The target was a PQQ-dependent glucose dehydrogenase, or possibly one domain of it: MLKYLPIAALSLFAAALTAAPASAQDAAAGAKLYASNCSACHGPDRAGMPGTFPALTDVNKRLDPKQIKEKIQKGGGLMPPFGQLSQKDVEDIAAFLKQ

The starting binder was a nanobody of 119 residues: QVQLAETGGGLVQPGGARTLSCAASESIASARMSGWYRQAPGKPRELVAEITRDGKIKYGDSLKGRFTISRDNAANTVNLQMNNLAPEDTALYYCNALYYRGGKPRLYWGQGTQVTVSS

Predicted starting complex, target first:
């Protein structure tokens, strides 16, 4: 009569590549997108051009994230609609602007 | 690239008048907005006047009534008539223009022209 020995569990040390997960809201990516798409009018410091283009330093107190995304997508007045930006791009810009 | 060149600056006596002109290297009629800003030493840049593509005009809060903006599409210029100048009007005056390029706003600036009102 053969007796079955318990299977010894082999512990494999897997080197986990801990890639930082791509955030749906990435403020660092948003800063780069802001520099290339927004800063010409709103300024690299988000101070705007008083009288013509509003400051964005306090935009998170005036608009919620949904309203910020809608403003970017639809534009208004002198601000064009940014239809070439993906939903991810717009979310990243909104995350940057909340800082 | 759009280039903007300001002319008409210089030294002026108090109570005097000046016309600044901004020549554009591309059609100013196609700009979504064009206008004038100024910056005095140690002060932030401030709106003087702007005109939109459809002809709506806005002036800086303290400048209304003394300054007049116009756009001359045939000459391809945006012009600023300044009257009753005072020492507080001493500044570097910049022309700007906003164009849409490939769905992106492009804001262009001139190098500025100095207006100095003698004290």
């Amino acid at each position: 009569m053969l007796k079955y020995l318990p299977i010894a569990a082999l512990s494999l040390f897997a080197a986990a590549l801990t890639a930082a997960p791509a955030s749906a809201q990435d403020a660092a990516a948003g800063a780069k997108l802001y520099a290339s798409n927004c800063s010409a009018c709103h300024g690299p410091d988000r101070a705007g051009m008083p009288g013509t283009f509003p400051a964005l330093t306090d935009v998170n107190k005036r608009l919620d994230p949904k309203q910020i995304k809608e403003k970017i997508q639809k534009g208004g007045g002198l601000m064009p609609p940014f239809g070439q930006l993906s939903q991810k791009d717009v979310e990243d810009i909104a995350a940057f602007l909340k800082q | 690239q759009v280039q903007l060149a300001e002319t008409g600056g210089g030294l002026v006596q108090p109570g005097g008048a000046r016309t600044l002109s901004c020549a554009a290297s591309e059609s100013i009629a196609s700009a979504r907005m064009s206008g004038w800003y100024r910056q005095a030493p140690g002060k932030p840049r401030e709106l003087v006047a702007e005109i939109t593509r459809d002809g709506k005009i806005k002036y800086g809060d303290s400048l209304k009534g003394r300054f007049t903006i116009s756009r001359d599409n045939a000459a391809n210029t945006v012009n600023l008539q300044m009257n009753n100048l005072a020492p507080e009007d001493t500044a570097l005056y910049y022309c700007n223009a906003l164009y849409y390029r490939g769905g992106k706003p492009r804001l262009y600036w001139g190098q500025g022209t100095q207006v100095t009102v003698s004290s």

We will number sequentially along each chain, without an antibody numbering scheme. Every structure and outcome here was computed, and no affinity was measured.

The site lay mainly on two target loop segments, Met49 to Phe53 and Gly77 to Gln84, beside a helix carrying Cys41. The nanobody met the first with framework residues Tyr37, Leu47 and Trp109, and with Glu50 and Lys58 of CDR2. Its Met33, in CDR1, and Leu98, Tyr100, Pro105 and Leu107, in CDR3, covered a largely nonpolar surface that included the target's Phe53, Leu78 and Pro80. This design was our first running best.

## Mutant 1: positions 32, 98 and 100

The combination of p.Arg32Gln, p.Leu98Pro and p.Tyr100Gly, compared with the running best, was predicted to reduce affinity sharply. No reliable pose emerged. The binder's Arg32 had only grazed the target's Leu78, but Leu98 had rested against the target's Phe53 and Leu78, and Tyr100 against its Pro80. Stripping away so much packing surface probably hurt, though we cannot apportion the blame.

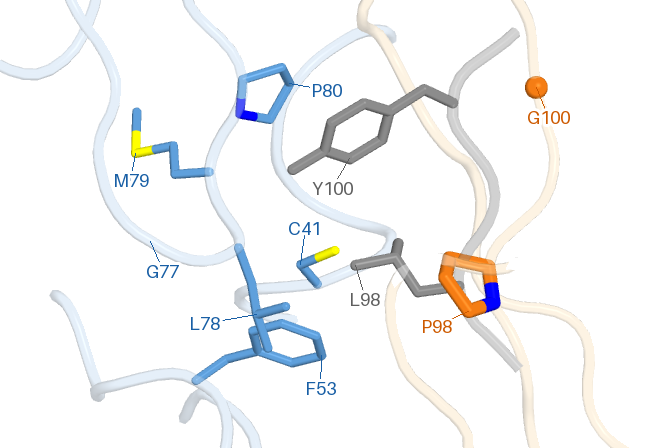
Edits p.Leu98Pro and p.Tyr100Gly are overlaid on the earlier pose near target Phe53, Leu78 and Pro80, with old side chains gray, new ones orange and target residues blue. In every panel, a dashed line is a polar contact in that particular model; a bond that most other predictions lack is treated as absent in the text.

## Mutant 2: position 98

All told, the p.Leu98Thr variant was expected to bind far more weakly. It could not be placed with confidence. Threonine is shorter than leucine and carries a hydroxyl, so it presumably made a poor partner for the target's greasy Phe53 and Leu78.

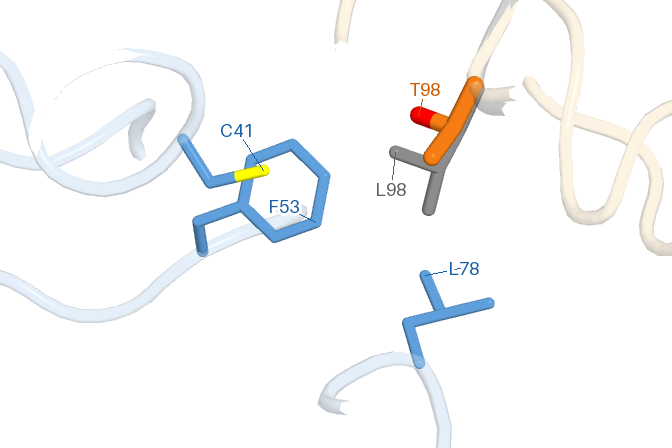
Edit p.Leu98Thr is overlaid on the earlier pose beside target Cys41, Phe53 and Leu78.

## Mutant 3: position 100

With p.Tyr100Lys, predicted binding diminished. The tyrosine had lain against the target's Pro80 and hydrogen-bonded to the backbone of its Leu78; with lysine, the pose became uncertain. Aromatic rings stack well on proline, and a flexible, charged chain was probably no substitute.

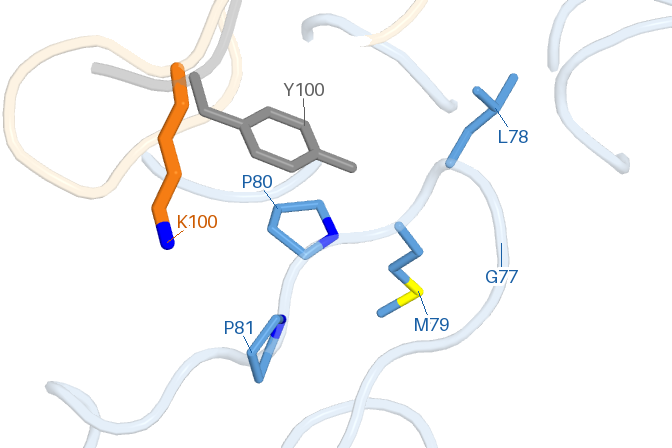
Edit p.Tyr100Lys is shown with target Leu78, Met79 and Pro80.

## Mutant 4: position 50

The p.Glu50Val edit was predicted to reduce affinity relative to the running best. This CDR2 glutamate had formed a hydrogen bond with the target's Thr52, and the mutant lacked a dependable pose. Valine's side chain cannot hydrogen-bond, which suggested that this spot needed a polar group.

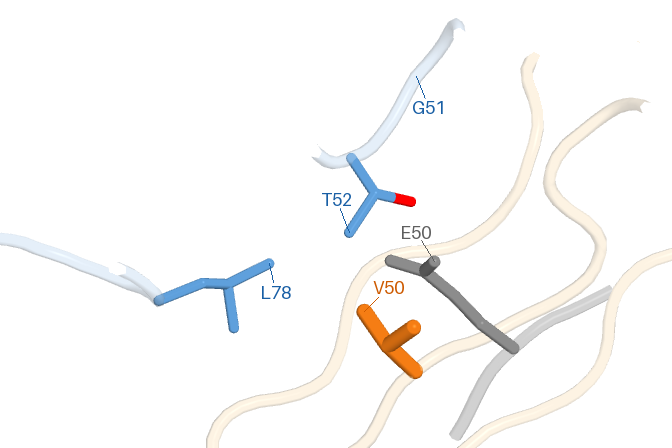
Edit p.Glu50Val is shown with target Gly51, Thr52 and Leu78.

## Mutant 5: position 104

Overall, the p.Lys104Thr variant was modelled to bind about as before. This CDR3 lysine had only brushed the target's Ser36, Asn37 and Gln84, whereas threonine made a hydrogen bond to that glutamine. At the rim of an interface, such a bond may merely replace one with water. The edit was not kept.

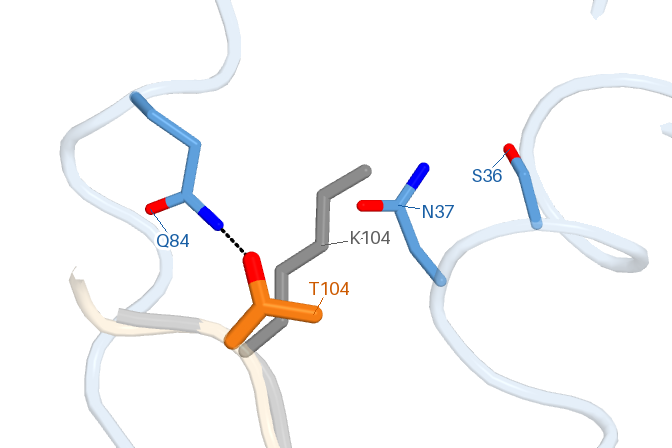
Edit p.Lys104Thr is shown with target Ser36, Asn37 and Gln84.

## Mutant 6: position 106

For p.Arg106Ser, predicted binding was preserved. Neither arginine nor serine kept up any contact with the target from this CDR3 position, so the lost charge apparently mattered little. The running best stood.

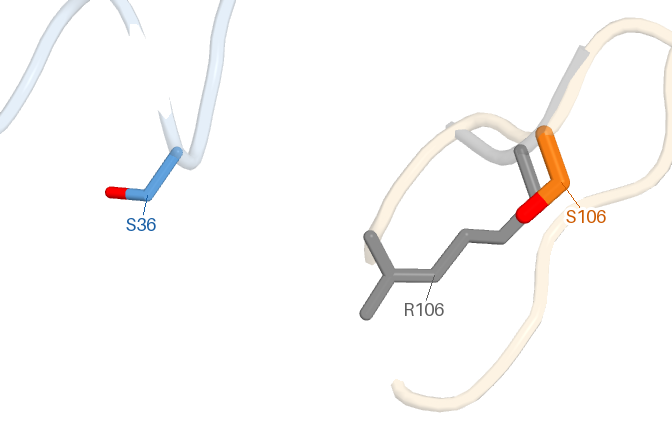
Edit p.Arg106Ser is shown with target Ser36.

## Mutant 7: position 104

Against the running best, p.Lys104Leu was predicted to preserve affinity. Leucine traded the lysine's glancing contacts for packing against the target's Phe82. Polar and nonpolar replacements had now each found a partner without benefit, suggesting a tolerant edge position. Lysine stayed.

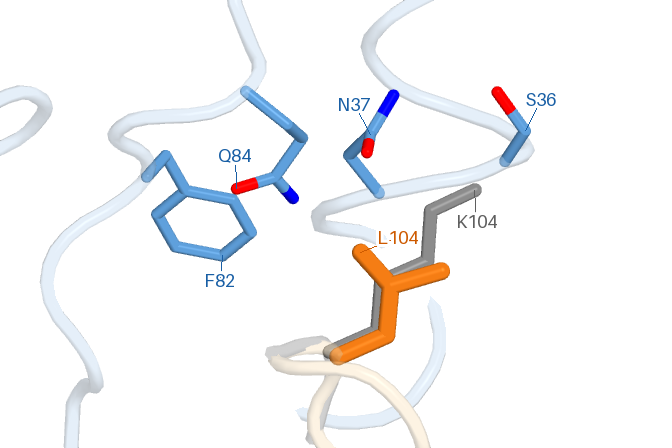
Edit p.Lys104Leu is shown with target Asn37, Phe82 and Gln84.

## Mutant 8: positions 100, 103 and 107

Taken together, p.Tyr100Trp, p.Gly103Ala and p.Leu107Lys gave a variant expected to bind much more weakly. Its placement was unresolved. The edits replaced the ring on the target's Pro80, enlarged a glycine skimming its Pro80, Pro81 and Gln84, and put a charge where leucine had covered its Met49 and Phe53. Burying charge is costly, but this mutant alone could not identify the cause.

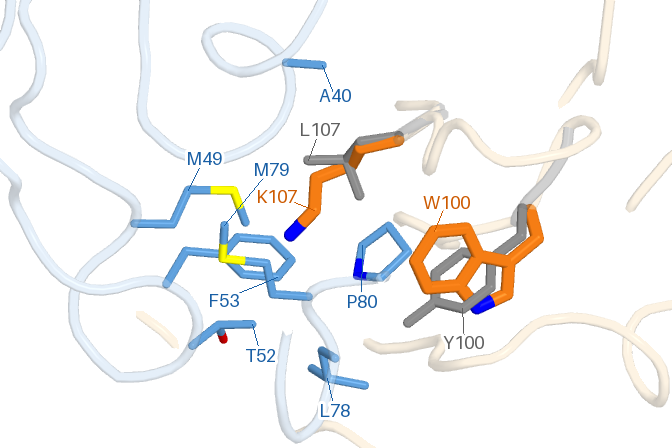
Edits p.Tyr100Trp and p.Leu107Lys are overlaid on the earlier pose near target Met49, Phe53, Leu78 and Pro80.

## Mutant 9: position 100

With p.Tyr100His, computed binding was essentially unchanged. Like tyrosine, histidine sat against the target's Pro80 and hydrogen-bonded to its Leu78 backbone. Set beside the lysine result, this suggested that a flat ring bearing a hydrogen-bond donor suited the position. Tyrosine remained in the running best.

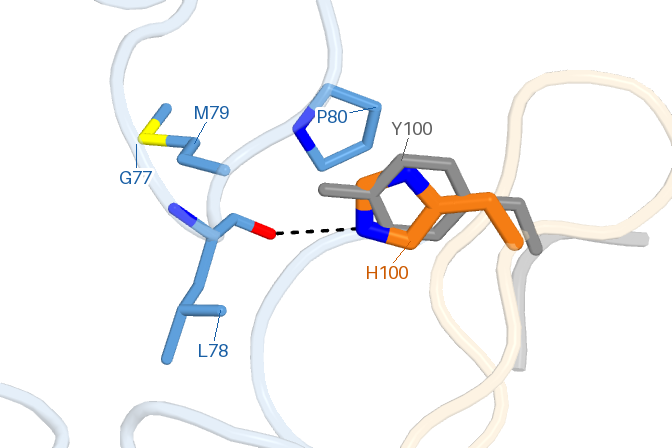
Edit p.Tyr100His is shown with target Leu78, Met79 and Pro80.

## Mutant 10: position 98

Compared with the running best, p.Leu98Val was predicted to reduce affinity greatly. No convincing pose was found. Valine is nonpolar, so the hydroxyl could hardly have been threonine's whole problem. Both residues are short and branch next to the backbone, and probably lacked leucine's reach toward the target's Phe53 and Leu78.

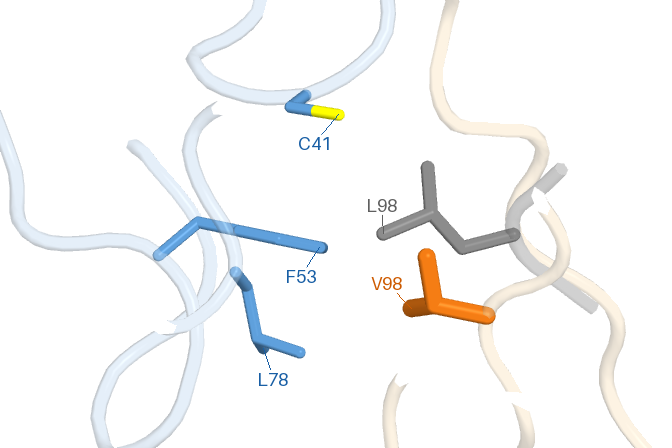
Edit p.Leu98Val is shown with target Cys41, Phe53 and Leu78.

## Mutant 11: positions 32, 33 and 100

On balance, the variant carrying p.Arg32Ile, p.Met33Leu and p.Tyr100His was expected to bind more weakly. Both CDR1 replacements kept their predecessors' contacts. However, His100 held the target's Pro80 without the hydrogen bond to its Leu78, and the binder's Leu98 lost that leucine too. Since histidine alone had been tolerated, the CDR1 edits, separately or in combination with it, may have loosened the fit.

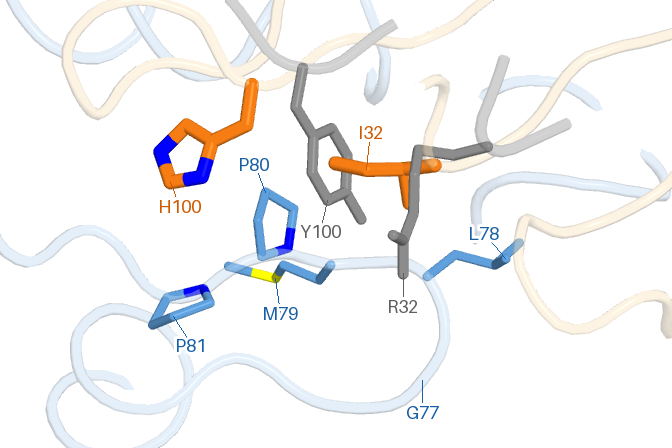
Edits p.Tyr100His and p.Arg32Ile are shown with target Gly77, Leu78 and Pro80.

## Mutant 12: position 52

With p.Thr52His, predicted binding was enhanced. The binder's own Thr52, in CDR2, had made no lasting contact, but the larger histidine reached the target's Leu78. The binder's Arg32 also settled against that leucine and hydrogen-bonded to the target's Gly77 backbone. Fuller coverage of Leu78 plausibly explained the gain, and this mutant became the running best.

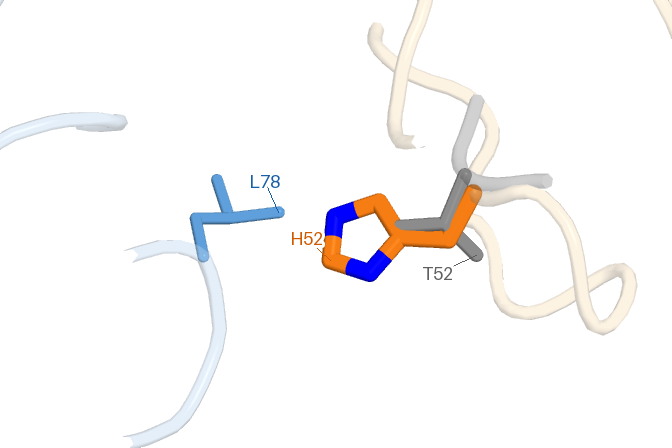
Edit p.Thr52His is shown with target Leu78.

## Mutant 13: position 100

Added to that running best, p.Tyr100Trp was predicted to enhance affinity. Tryptophan retained the hydrogen bond to the target's Leu78 backbone and spread across its Leu78, Met79, Pro80 and Pro81, where tyrosine had packed only on Pro80. The broader ring apparently outweighed the loss of the binder's new Arg32 contacts. It also made tryptophan an unlikely culprit in mutant 8. We now carried His52 and Trp100 forward.

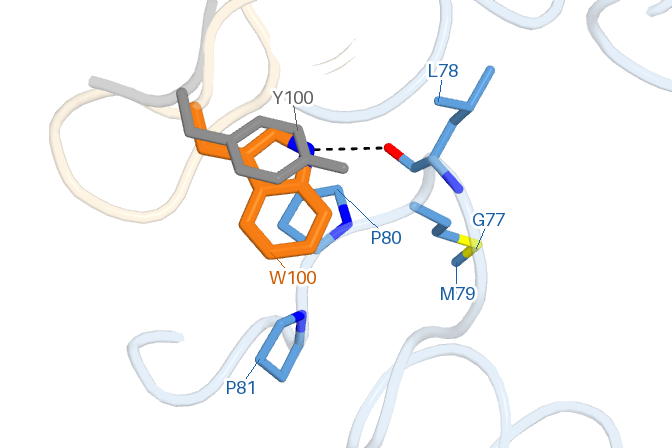
Edit p.Tyr100Trp is shown with target Leu78, Met79, Pro80 and Pro81.

## Mutant 14: position 101

All told, the p.Arg101Glu variant was modelled to bind much like the running best. Neither residue engaged the target steadily, which probably explained why even a charge reversal next to the binder's Trp100 made little difference. Arginine was retained.

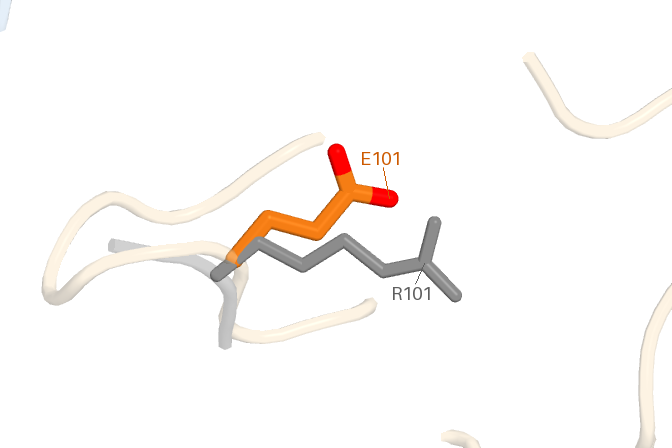
Edit p.Arg101Glu is shown with no target residue close enough to draw.

## Mutant 15: positions 98, 103 and 105

With p.Leu98Phe, p.Gly103Leu and p.Pro105Leu, predicted binding fell steeply. The mutant had no trustworthy pose. In the running best, Leu98 had touched the target's Phe53 and Leu78, the Gly103 backbone had hydrogen-bonded to its Gln84, and Pro105 had nestled among its Cys41, Pro80 and Phe82. Added bulk may have crowded the interface, or losing glycine and proline may have reshaped CDR3; these effects could not be separated.

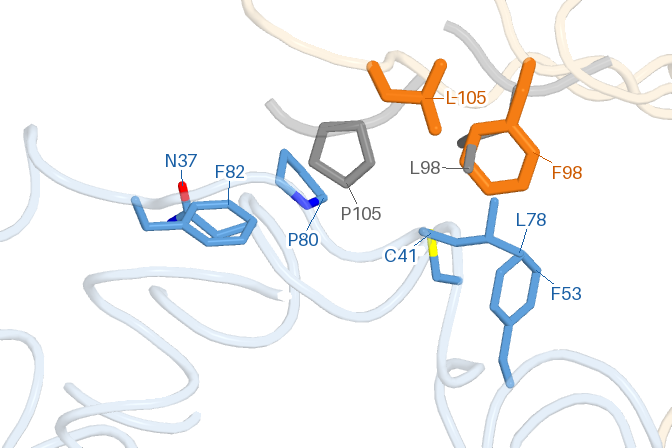
Edits p.Leu98Phe and p.Pro105Leu are shown with target Cys41, Phe53, Leu78, Pro80 and Phe82.

## Mutant 16: position 98

On its own, p.Leu98Pro was predicted to reduce affinity severely relative to the running best. Again the pose was uncertain. Like threonine and valine, proline probably fell short of the target's Phe53 and Leu78, and it also constrains the backbone. This edit might therefore have sufficed to undo mutant 1.

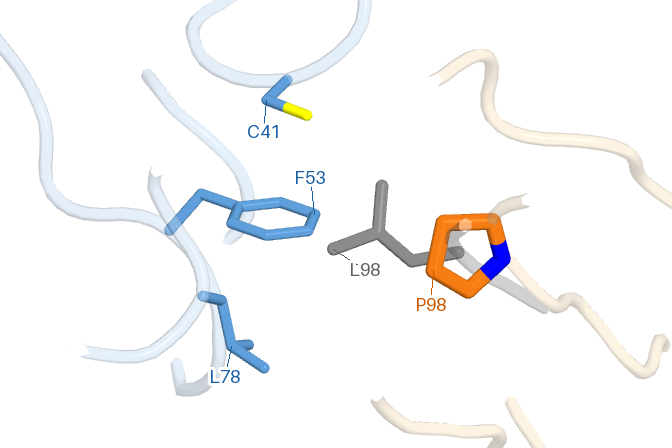
Edit p.Leu98Pro is overlaid on the earlier pose beside target Cys41, Phe53 and Leu78.

## Mutant 17: position 107

The p.Leu107Lys variant was expected to bind far more weakly. Leucine had covered the target's Met49 and Phe53, and with lysine no credible placement remained. Those nonpolar side chains offer a charge little compensation for leaving water. The same penalty could have accounted for mutant 8.

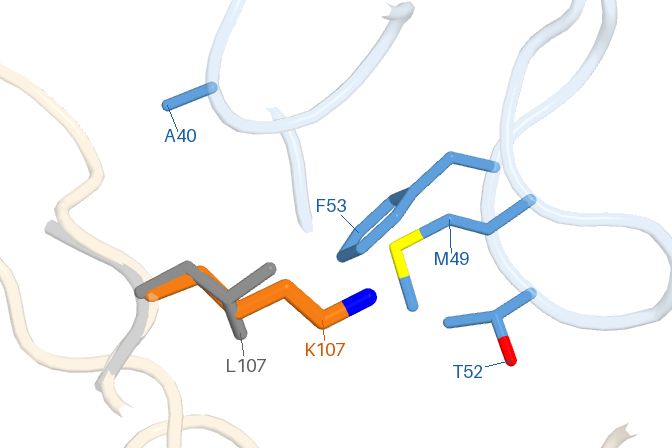
Edit p.Leu107Lys is overlaid on the earlier pose beside target Met49, Thr52 and Phe53.

## Mutant 18: position 32

With p.Arg32Trp, predicted binding diminished greatly. Arginine had hardly reached the target's Leu78, whereas the new ring packed against its Pro80. The binder's Trp100 picked up the target's Phe82 but lost both its packing and its hydrogen bond to Leu78, and the binder's Leu98 let go of Leu78 as well. The extra ring seemed to have displaced contacts worth more than those it added.

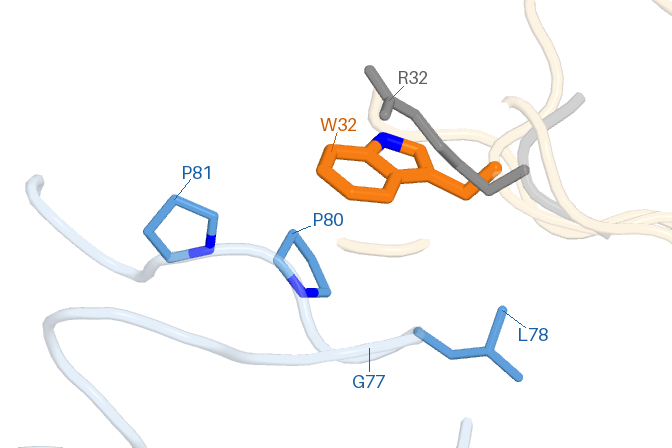
Edit p.Arg32Trp is shown with target Gly77, Leu78, Pro80 and Pro81.

## Mutant 19: positions 50, 96 and 99

Together, p.Glu50Gln, p.Asn96Met and p.Tyr99Phe were predicted to enhance affinity over the running best. Glutamine kept the hydrogen bond to the target's Thr52, suggesting that the position needed polarity but no charge. In CDR3, Met96 only grazed the target's Met49, as asparagine had, and position 99 still made no sustained contact. The binder's Leu107 even lost its packing on Met49. These contacts did not explain the gain, and no edit could be credited individually. All three were kept.

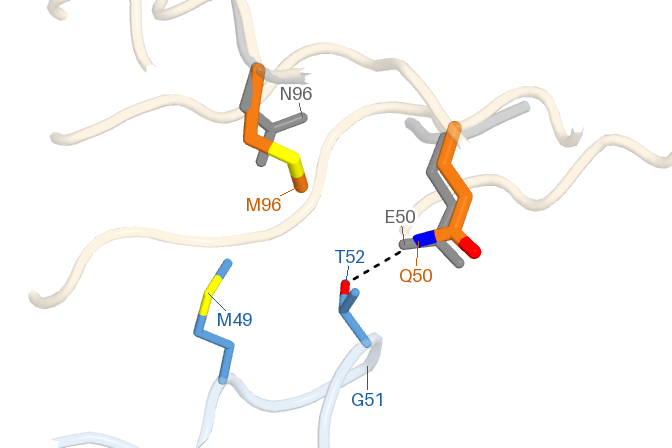
Edits p.Glu50Gln and p.Asn96Met are shown with target Met49, Gly51 and Thr52.

## The design and its target

Mutant 19 was the overall best, carrying p.Glu50Gln, p.Thr52His, p.Asn96Met, p.Tyr99Phe and p.Tyr100Trp. Its interface was modelled with confidence, and it was predicted to bind far better than the starting nanobody.

Its sequence was: QVQLAETGGGLVQPGGARTLSCAASESIASARMSGWYRQAPGKPRELVAQIHRDGKIKYGDSLKGRFTISRDNAANTVNLQMNNLAPEDTALYYCMALFWRGGKPRLYWGQGTQVTVSS

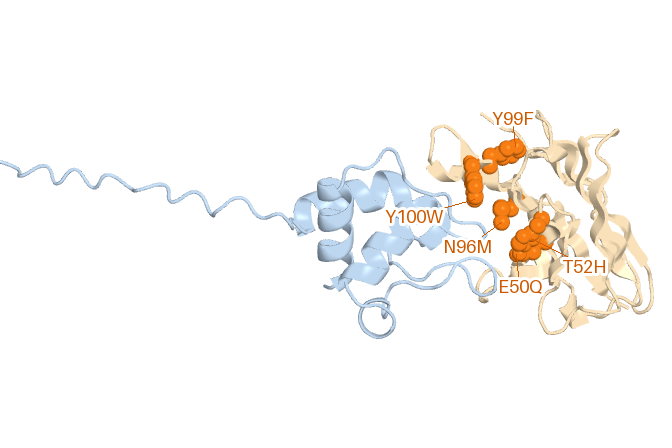
The whole final complex is shown with the target pale blue, the binder pale orange and the side chains that differ from the start as orange spheres.

So what did this target want? The predictions favored close, nonpolar coverage of its Phe53 and Leu78. On the binder, that meant leucine at 98 and 107, with histidine at 52 adding to Met33's contact with Leu78. At binder position 100 they favored an aromatic hydrogen-bond donor, with tryptophan the best tried, lying along the target's Leu78 to Pro81.

The preferred design also kept a polar side chain at binder position 50, facing the target's Thr52. It retained Pro105 against the target's Cys41, Pro80 and Phe82, and Tyr37, Leu47, Lys58 and Trp109 along the target's Met49 to Thr52, though none of these was tested alone. Binder positions 101, 104 and 106 tolerated the changes tried but offered no gain.

The predictions disfavored shorter side chains at binder position 98, lysine at 100 or 107, valine at 50 and tryptophan at 32. Above all, they favored adding contact only where the existing hold on the target's Leu78 survived.